Researcher: The site on this plasmid stabilization protein, from unclassified Opitutaceae, mixes greasy and charged side chains across helices and a strand. How does a nanobody cover the former without stranding the latter away from water?

The target sequence is: MVAELDFKVGLTEEAIADLAGIVKFIARTSPDMASHVGARLLAVADSLAHLPHRGSPVKARKDMRKVFCWSYALYYRIRTAERLVEVLRIWDTRRNPDELILPRK

The starting nanobody is: QVQLQESGGGLVQPGGSLRLSCIASGRISSDTIMGWFRQVPGKERTFVSGIFVRDDPPYYVNSVKGRFTISRDRAKNTVYLQMNSLKPEDTAVYYCAAFNLRYLESYWGQGTQVTVSS

Predicted starting complex, target first:
């Protein structure tokens, strides 16, 4: 039954770098908060294994969706043939949105 | 497909030192966090220290800061936990763990006992 097979979730190289940068920045002043934020972001990413189409559309990139965790947006695409949700970027929405570059792939 | 094997546990007096080793078999990508957890019987497994296999600084829970040092030998695919100034409250089973961020998968060793006692 296809409905019983959830997606696997993974992070691209760029998303992993985003996560590491977020955690490193917070850890400069609060290692305990950095661990908490990192764990929560990963939990939200993992939750996309279920109903990944629930995310919001991304303007001008109809192949992508986003979900939010606090001030962070997780940008992702659904690779249906591979049963994979691929998290592309994890972005602090308090930053200048013009700096966000979404991958082409 | 990653297997982790801990070693270096044992019985030590308060104030003593131990060095735990965790050898990974299989590929450990730059997408991996490796670290140590500990568990006292009847309680939940708790985080001790971790290191991202890229260049990030290590992380420590406050109760071990300044006493424990995590390090990595890339050539040997091994993570170490140097535990100095050991206290009876450090007594626990210590588990090595790896978390692959690319596929959000975790791997655990079987644990090594550390006992700090007179």
């Amino acid at each position: 039954m296809v409905a019983e097979l959830d997606f696997k979730v993974g992070l691209t190289e760029e998303a992993i770098a985003d996560l590491a940068g977020i955690v490193k920045f917070i850890a400069r002043t609060s290692p305990d908060m950095a661990s908490h934020v990192g764990a929560r972001l990963l939990a939200v990413a993992d939750s996309l294994a279920h109903l990944p189409h629930r995310g919001s559309p991304v303007k001008a990139r109809k192949d992508m969706r986003k979900v939010f965790c606090w001030s962070y947006a997780l940008y992702y695409r659904i690779r249906t043939a591979e049963r994979l949700v691929e998290v592309l970027r994890i972005w602090d929405t308090r930053r200048n949105p013009d700096e966000l570059i979404l991958p082409r792939k | 497909q990653v297997q982790l094997q801990e070693s270096g546990g044992g019985l030590v007096q308060p104030g003593g030192s131990l060095r735990l080793s965790c050898i990974a078999s299989g590929r450990i990508s730059s997408d991996t966090i490796m670290g140590w957890f500990r568990q006292v019987p009847g309680k939940e497994r708790t985080f001790v220290s971790g290191i991202f296999v890229r260049d990030d600084p290590p992380y420590y829970v406050n109760s071990v800061k300044g006493r424990f040092t995590i390090s990595r030998d890339r050539a040997k695919n091994t993570v170490y936990l140097q535990m100095n100034s050991l206290k009876p409250e450090d007594t626990a089973v210590y588990y090595c763990a790896a978390f692959n961020l690319r596929y959000l998968e975790s791997y655990w060793g079987q644990g090594t006992q550390v006992t700090v006692s007179s």

Modeller: Every structure and every effect on binding here is a computational judgement of a predicted interface, and none is measured. Numbering runs sequentially along each chain, without an antibody scheme. The starting nanobody, our first working design, has no reliably predicted position on the target.

Researcher: What is the impact of Arg102Ser, in CDR3, on binding strength?

Modeller: Predicted binding strength decreases. A long, positive side chain becomes small and polar, but neither version docks convincingly, so contacts cannot explain the loss.

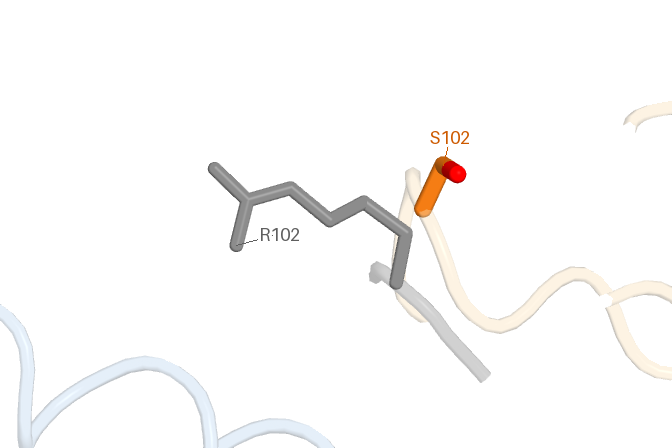
Arg102Ser in an overlay, with the old side chain gray and the new one orange; target residues, blue in these close-ups, are too distant to appear. Here and below, any dashes link polar atoms that lie close in one sampled model; the discussion ignores those that don't recur across predictions.

Researcher: Is binding diminished in the Arg102Phe variant?

Modeller: Yes, it is predicted to be diminished. An aromatic ring offers nonpolar surface in place of the charge, yet the placement remains uncertain. The binder keeps Arg102.

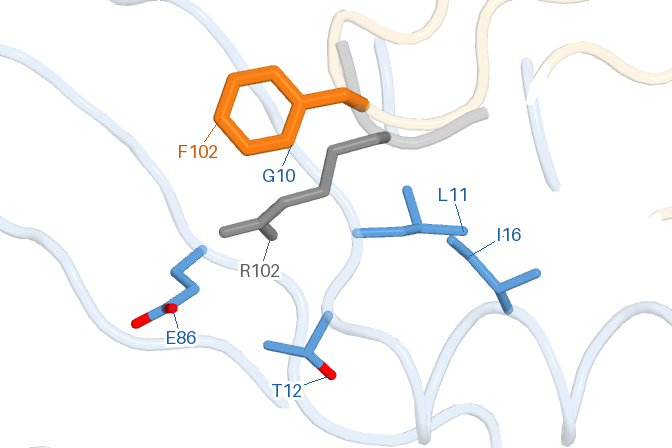
Arg102Phe, with target Gly10, Leu11, Thr12, Ile16 and Glu86.

Researcher: I only have budget for variants that improve binding. Does Pro57Val+Tyr59Arg+Leu101Phe qualify?

Modeller: It doesn't; computed binding goes down. CDR2 loses a rigid proline and trades a ring for a charge, while CDR3 gains a ring. With no dependable structure, I cannot assign blame.

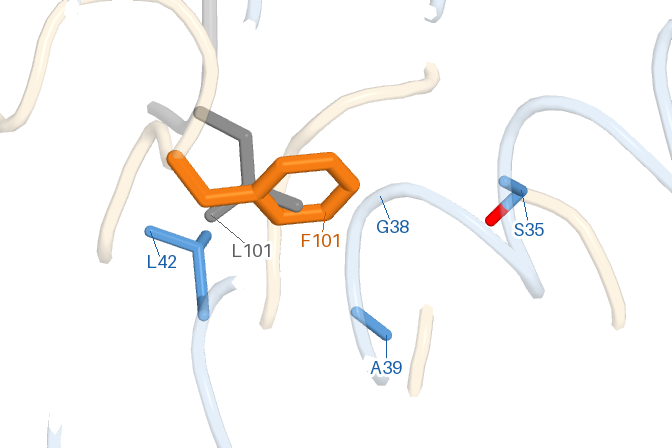
Leu101Phe in an overlay, with target Ser35, Gly38, Ala39 and Leu42.

Researcher: Consider Arg54Ser+Asp55Thr+Arg102Leu. Does it raise, lower or preserve binding?

Modeller: It lowers predicted binding. Stripping these charges from CDR2 and CDR3 still yields no settled complex, so we stay with the starting sequence.

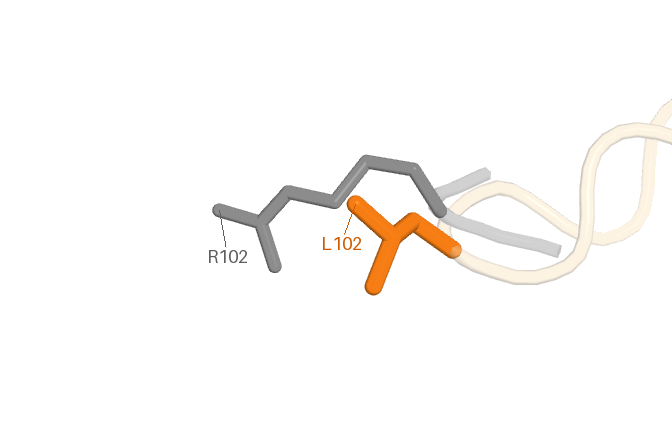
Arg102Leu in an overlay, with no target residue near enough to draw.

Researcher: Would Pro57Gln help or hurt the interaction?

Modeller: It is predicted to help greatly. The nanobody now takes a definite position, with its Gln57, in CDR2, resting against Lys24 on a target helix. Proline restricts the backbone and lacks an amide hydrogen, so the gain may come from freeing the loop, from the new contact, or both. This becomes the working design.

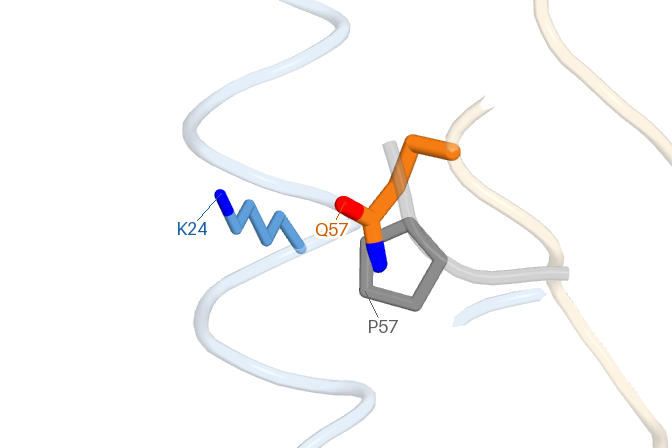
Pro57Gln, with target Lys24.

Researcher: Would Arg54Leu+Gln57Phe+Tyr103Thr outcompete the working design?

Modeller: No, it is expected to lose badly. Beforehand, binder Gln57 meets target Lys24, binder Arg54 grazes target Glu13, and Tyr103 in CDR3 brushes target Val9 and Gly10. With a greasier CDR2 and a smaller residue at 103, the docking becomes unreliable. This step does not separate the causes.

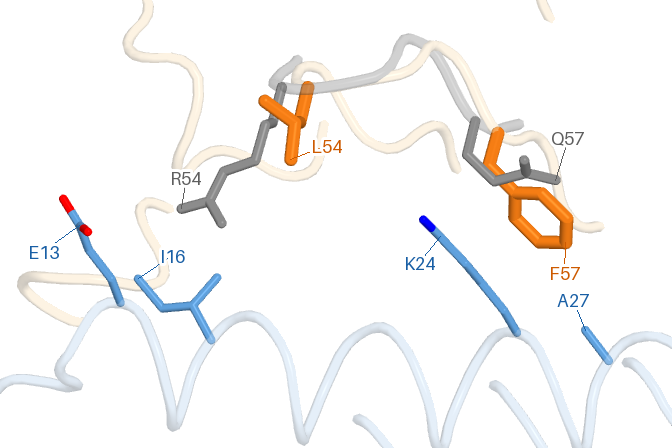
Gln57Phe and Arg54Leu, with target Glu13, Ile16, Lys24 and Ala27.

Researcher: What does Arg54Gln+Tyr59Gly+Leu101Ile do to binding strength?

Modeller: Computed strength decreases sharply, and no clear binding position survives. In the working design, Tyr59 lies against target Val23 and Lys24, and Leu101 nestles among target Ile16, Leu19 and Leu42. Glycine deletes the ring and isoleucine moves a branch toward the backbone. Either could spoil the fit, and losing the charge at binder position 54 may contribute.

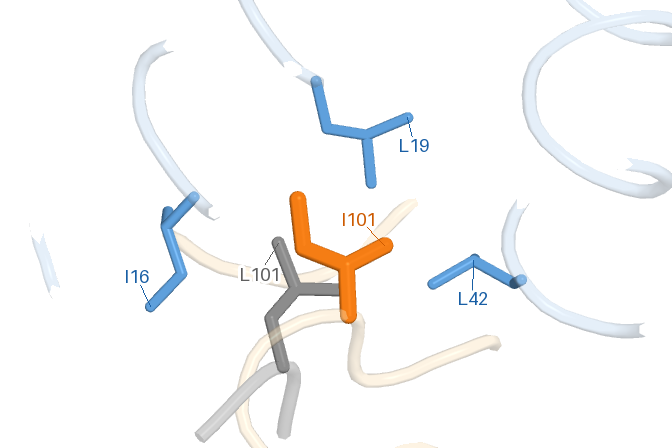
Leu101Ile, with target Ile16, Leu19 and Leu42.

Researcher: Is binding diminished with Arg54Leu+Gln57Phe+Tyr103Arg?

Modeller: Yes, severely, in the prediction. Arginine replaces the tyrosine beside target Val9 and Gly10, and the complex is as uncertain as it was with threonine. Both variants share their CDR2 changes, so neither isolates position 103. The working design still carries only Pro57Gln.

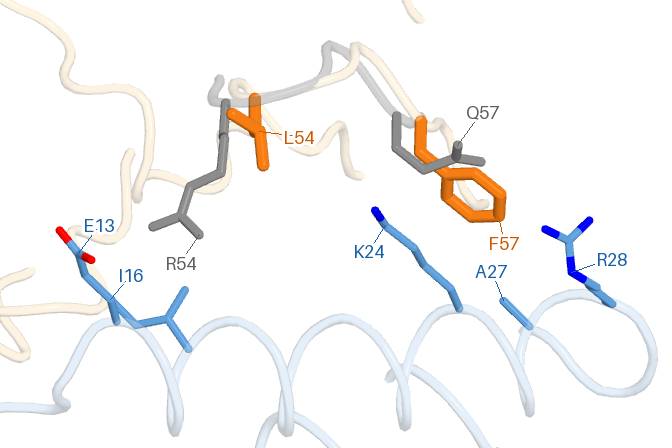
Gln57Phe and Arg54Leu, with target Glu13, Ile16, Lys24, Ala27 and Arg28.

Researcher: Does Ser30Asp+Gln57Phe+Phe99Leu qualify for my budget?

Modeller: It qualifies; predicted binding goes up substantially, and all three changes join the working design. Binder Phe57 keeps the contact with target Lys24, whose hydrocarbon stem suits a ring. Leu99, in CDR3, meets target Leu42 as phenylalanine did, while position 30 in CDR1 has no lasting contact before or after.

Elsewhere, binder Asp55 gains a salt bridge to target Lys24, and binder Phe52 and Tyr59 pick up target Val23 and Ser35, respectively. That suggests a better seated CDR2, though no single change can take the credit.

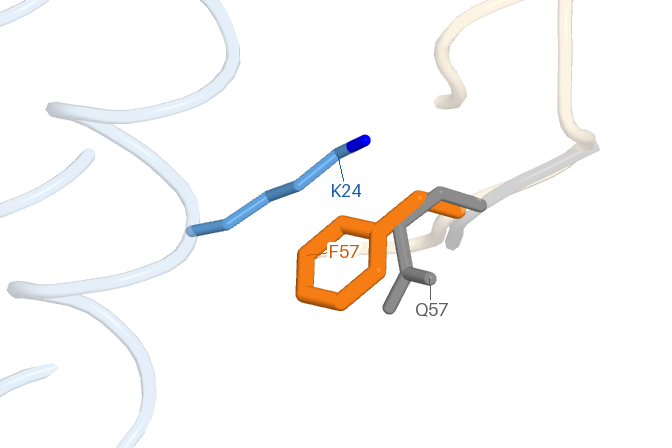
Gln57Phe, with target Lys24.

Researcher: Consider Phe52His+Arg54Tyr+Leu101Val. Is binding raised, lowered or preserved?

Modeller: Modelled binding is lowered a great deal. In the working design, Phe52 of CDR2 covers target Ala20 and Val23, and Arg54 pairs with target Glu13. Binder Leu101 fills its hydrophobic patch and makes a backbone hydrogen bond to target Leu11. The variant cannot be placed with confidence, perhaps because histidine is more polar, tyrosine uncharged and valine shorter.

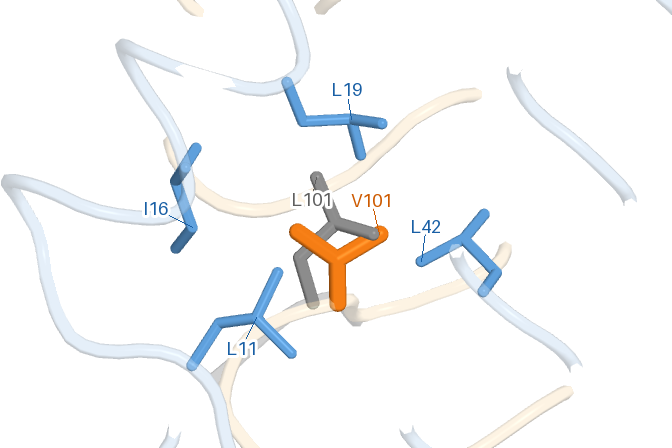
Leu101Val in an overlay, with target Leu11, Ile16, Leu19 and Leu42.

Researcher: Would Leu101Phe+Arg102Lys+Leu104Ile help or hurt?

Modeller: It would hurt considerably, by this prediction. Binder Arg102 hydrogen-bonds to the backbone of target Leu11, and binder Leu104 sits between strand and helix, against target Val9, Leu11, Ala45 and Asp46. The changes preserve hydrophobicity and charge, yet the docking loses definition. I infer that side-chain shape matters along this stretch of CDR3.

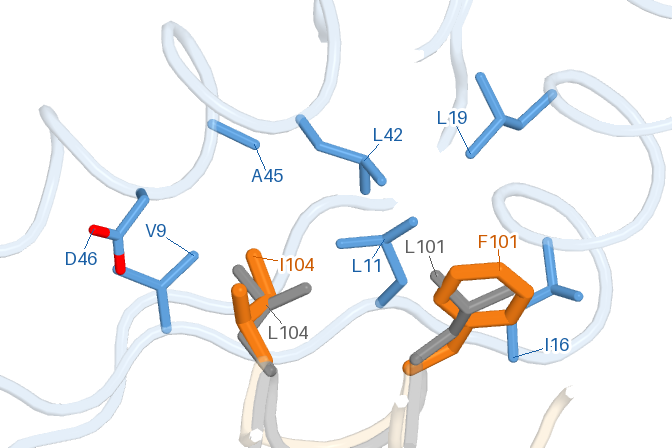
Leu104Ile and Leu101Phe, with target Val9, Leu11, Ile16, Leu19, Leu42, Ala45 and Asp46.

Researcher: Would Phe57Tyr+Tyr103Phe+Leu104Val outcompete the working design?

Modeller: No, it is predicted to lose by a wide margin. Both exchanged rings keep their partners, but binder Val104 reaches only target Val9 and Asp46, giving up Leu11 and Ala45. Binder Leu101 loses its backbone bond, and framework Asn62 and Lys65 lose a hydrogen bond to target Asp32 and contact with target Pro31, respectively. Binder Phe52 does gain target Lys24. The shorter valine is a plausible but unproven cause.

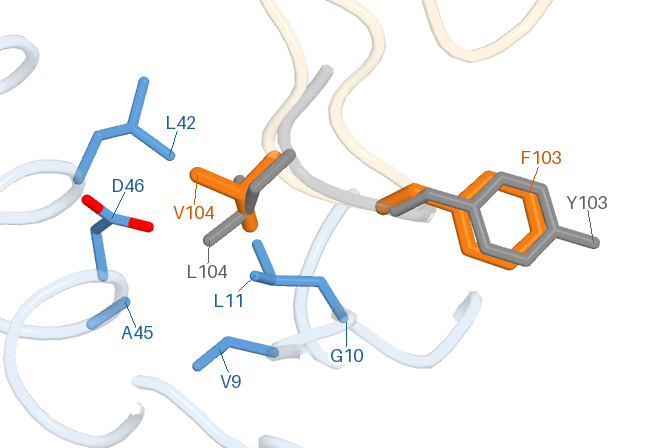
Leu104Val and Tyr103Phe, with target Val9, Gly10, Leu11, Leu42, Ala45 and Asp46.

Researcher: How does Asp31Leu+Phe52Tyr+Leu101Tyr affect binding strength?

Modeller: Predicted strength decreases steeply, leaving no trustworthy complex. Asp31, in CDR1, originally leans on target Ile16, where leucine might seem suitable. But the tyrosines bring hydroxyls to two binder positions facing nonpolar surface, and burying those without partners could be costly.

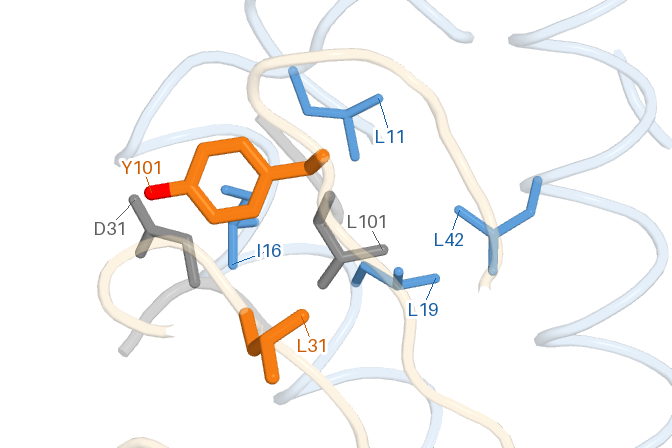
Leu101Tyr and Asp31Leu in an overlay, with target Leu11, Ile16, Leu19 and Leu42.

Researcher: Is binding diminished in Phe57Lys+Tyr59Ser+Arg102Val?

Modeller: Yes, computed binding is greatly diminished. The variant's placement is unclear, so I can only reason from the old contacts. Lysine would face the like charge of target Lys24, serine would cover less of target Val23 and Ser35, and valine might disturb the bonding to target Leu11. The working design stands.

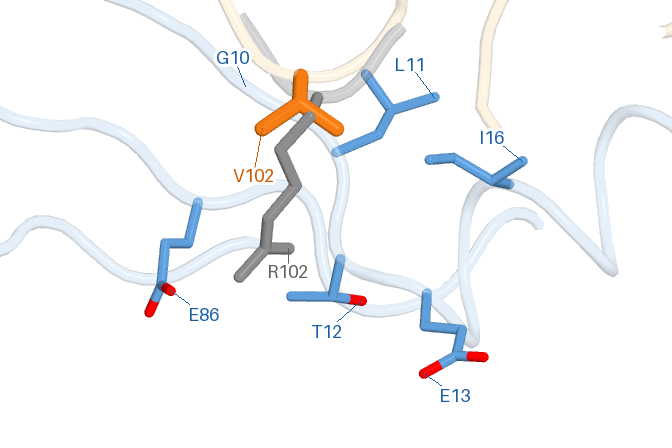
Arg102Val in an overlay, with target Gly10, Leu11, Thr12, Glu13, Ile16 and Glu86.

Researcher: On the same budget, does Thr32Ser+Val53Leu+Tyr103Ile qualify?

Modeller: It does; predicted binding goes up, and this becomes the working design. Binder positions 32 in CDR1 and 53 in CDR2 make no persistent contact in either form, and Ile103 skims target Val9 and Gly10 as tyrosine did.

Binder Phe52 adds target Leu19, and binder Asn62 bonds to the backbone of target Asp32. However, binder Arg102 loses its backbone-to-backbone bond with target Leu11, and binder Asp31 approaches the like charge of target Glu13. The contacts do not clearly explain the gain, which may reflect loop shape.

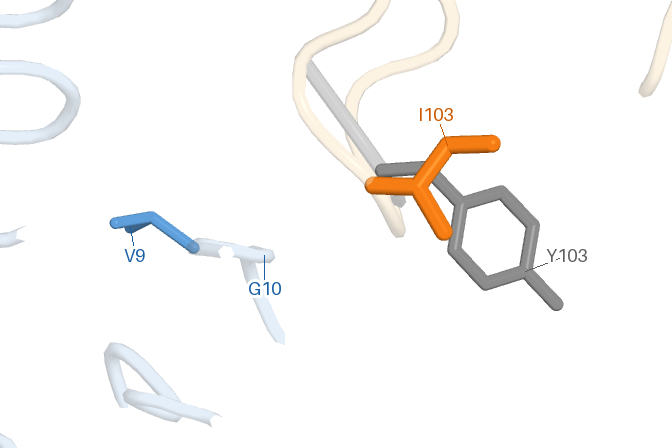
Tyr103Ile, with target Val9 and Gly10.

Researcher: Consider Asp55Asn+Leu101Thr+Leu104Phe. Does it raise, lower or preserve binding?

Modeller: It lowers expected binding drastically, and the model no longer settles on an arrangement. Asparagine cannot keep the salt bridge to target Lys24, threonine offers less hydrocarbon to target Ile16 and Leu42, and phenylalanine may crowd the space by target Val9 and Ala45. Any of these could contribute.

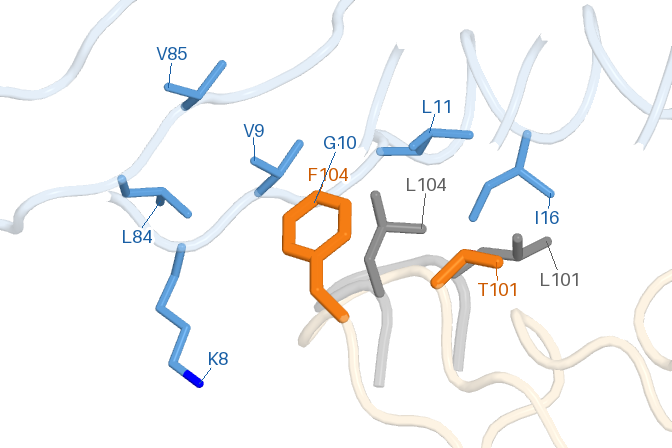
Leu104Phe and Leu101Thr in an overlay, with target Lys8, Val9, Gly10, Leu11 and Ile16.

Researcher: Would Leu101Asp help or hurt?

Modeller: It is predicted to hurt badly. The nanobody docks differently, with residue 101 leaving target Ile16 and Leu42 for target Gly10, Leu11 and Thr12, near the like charge of target Glu86. Its backbone bond to target Leu11 survives. Since this change comes alone, it points to the side chain: a carboxylate is probably too costly to bury where leucine sat.

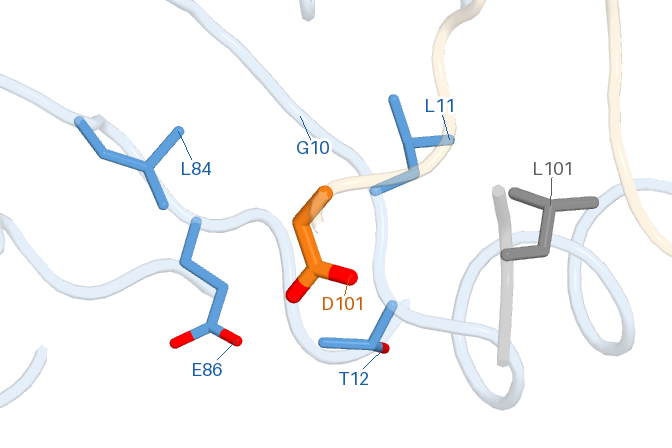
Leu101Asp in an overlay, with target Gly10, Leu11, Thr12, Leu84 and Glu86.

Researcher: Would Arg54Leu outcompete the working design?

Modeller: Plausibly not; they look evenly matched in the prediction. Binder Arg54 now only grazes target Glu13, and leucine finds no regular partner, which may be why the swap matters little. Binder Asn62 loses its bond to the backbone of target Asp32 without evident cost. Arginine stays.

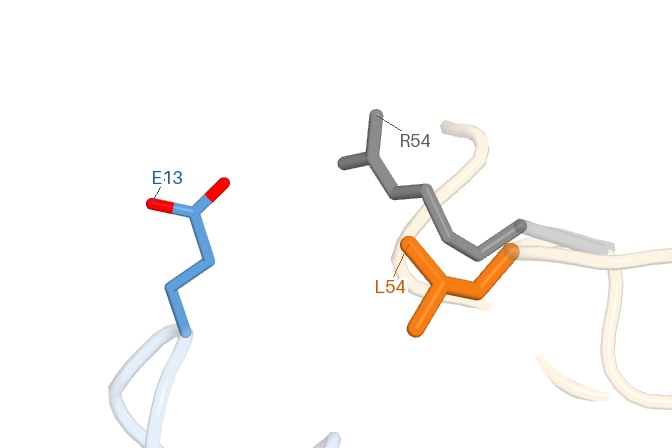
Arg54Leu, with target Glu13.

Researcher: What is the impact of Asp31Asn+Phe52Trp+Leu101Met?

Modeller: Modelled binding strength decreases greatly. Binder Asn31 turns a repulsion with target Glu13 into a hydrogen bond, and binder Trp52 retains target Leu19, Ala20 and Val23. But binder Met101 loses target Leu42, binder Tyr59 leaves target Ser35, and binder Asn62 loses its bond to the backbone of target Asp32. Poorer packing may outweigh the improved polar pairing.

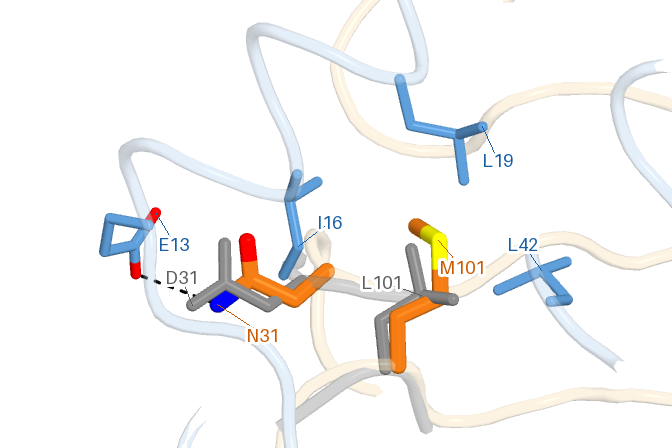
Leu101Met and Asp31Asn, with target Glu13, Ile16, Leu19 and Leu42.

Researcher: Which design comes out best overall?

Modeller: The one carrying Ser30Asp+Thr32Ser+Val53Leu+Pro57Phe+Phe99Leu+Tyr103Ile. It has a confidently modelled interface and is predicted to bind far better than the start.

Its sequence is: QVQLQESGGGLVQPGGSLRLSCIASGRISDDSIMGWFRQVPGKERTFVSGIFLRDDFPYYVNSVKGRFTISRDRAKNTVYLQMNSLKPEDTAVYYCAALNLRILESYWGQGTQVTVSS

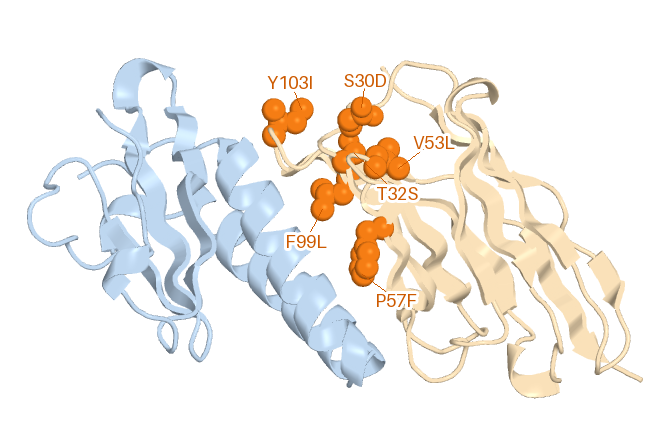
The whole final complex, with the target pale blue, the binder pale orange and side chains that differ from the start as orange spheres.

Researcher: What does this target want from a binder?

Modeller: The predictions favor well-fitted hydrophobic side chains, supported by polar contacts. In CDR3, Leu99 and Leu101 share target Leu42, with Leu101 also covering target Ile16, while Leu104 spans strand and helix. Binder Leu101 and Arg102 hydrogen-bond to the backbone of target Leu11, and binder Glu105 pairs with target Lys8.

In CDR2, they favor the rings of Phe52, Phe57 and Tyr59 against the target's helices, with acidic Asp55 meeting target Lys24. The framework joins in, with Phe47 on target Ser35, and Asn62 and Lys65 around target Pro31 and Asp32. Binder position 54 tolerates leucine, and position 103 need not be aromatic.

They most directly disfavor proline at binder position 57 and aspartate at 101. Every variant replacing binder Phe52, Asp55, Tyr59, Leu101, Arg102 or Leu104 also fares worse, though mostly alongside other changes. The predictions therefore favor keeping those residues, even when a substitute looks chemically similar.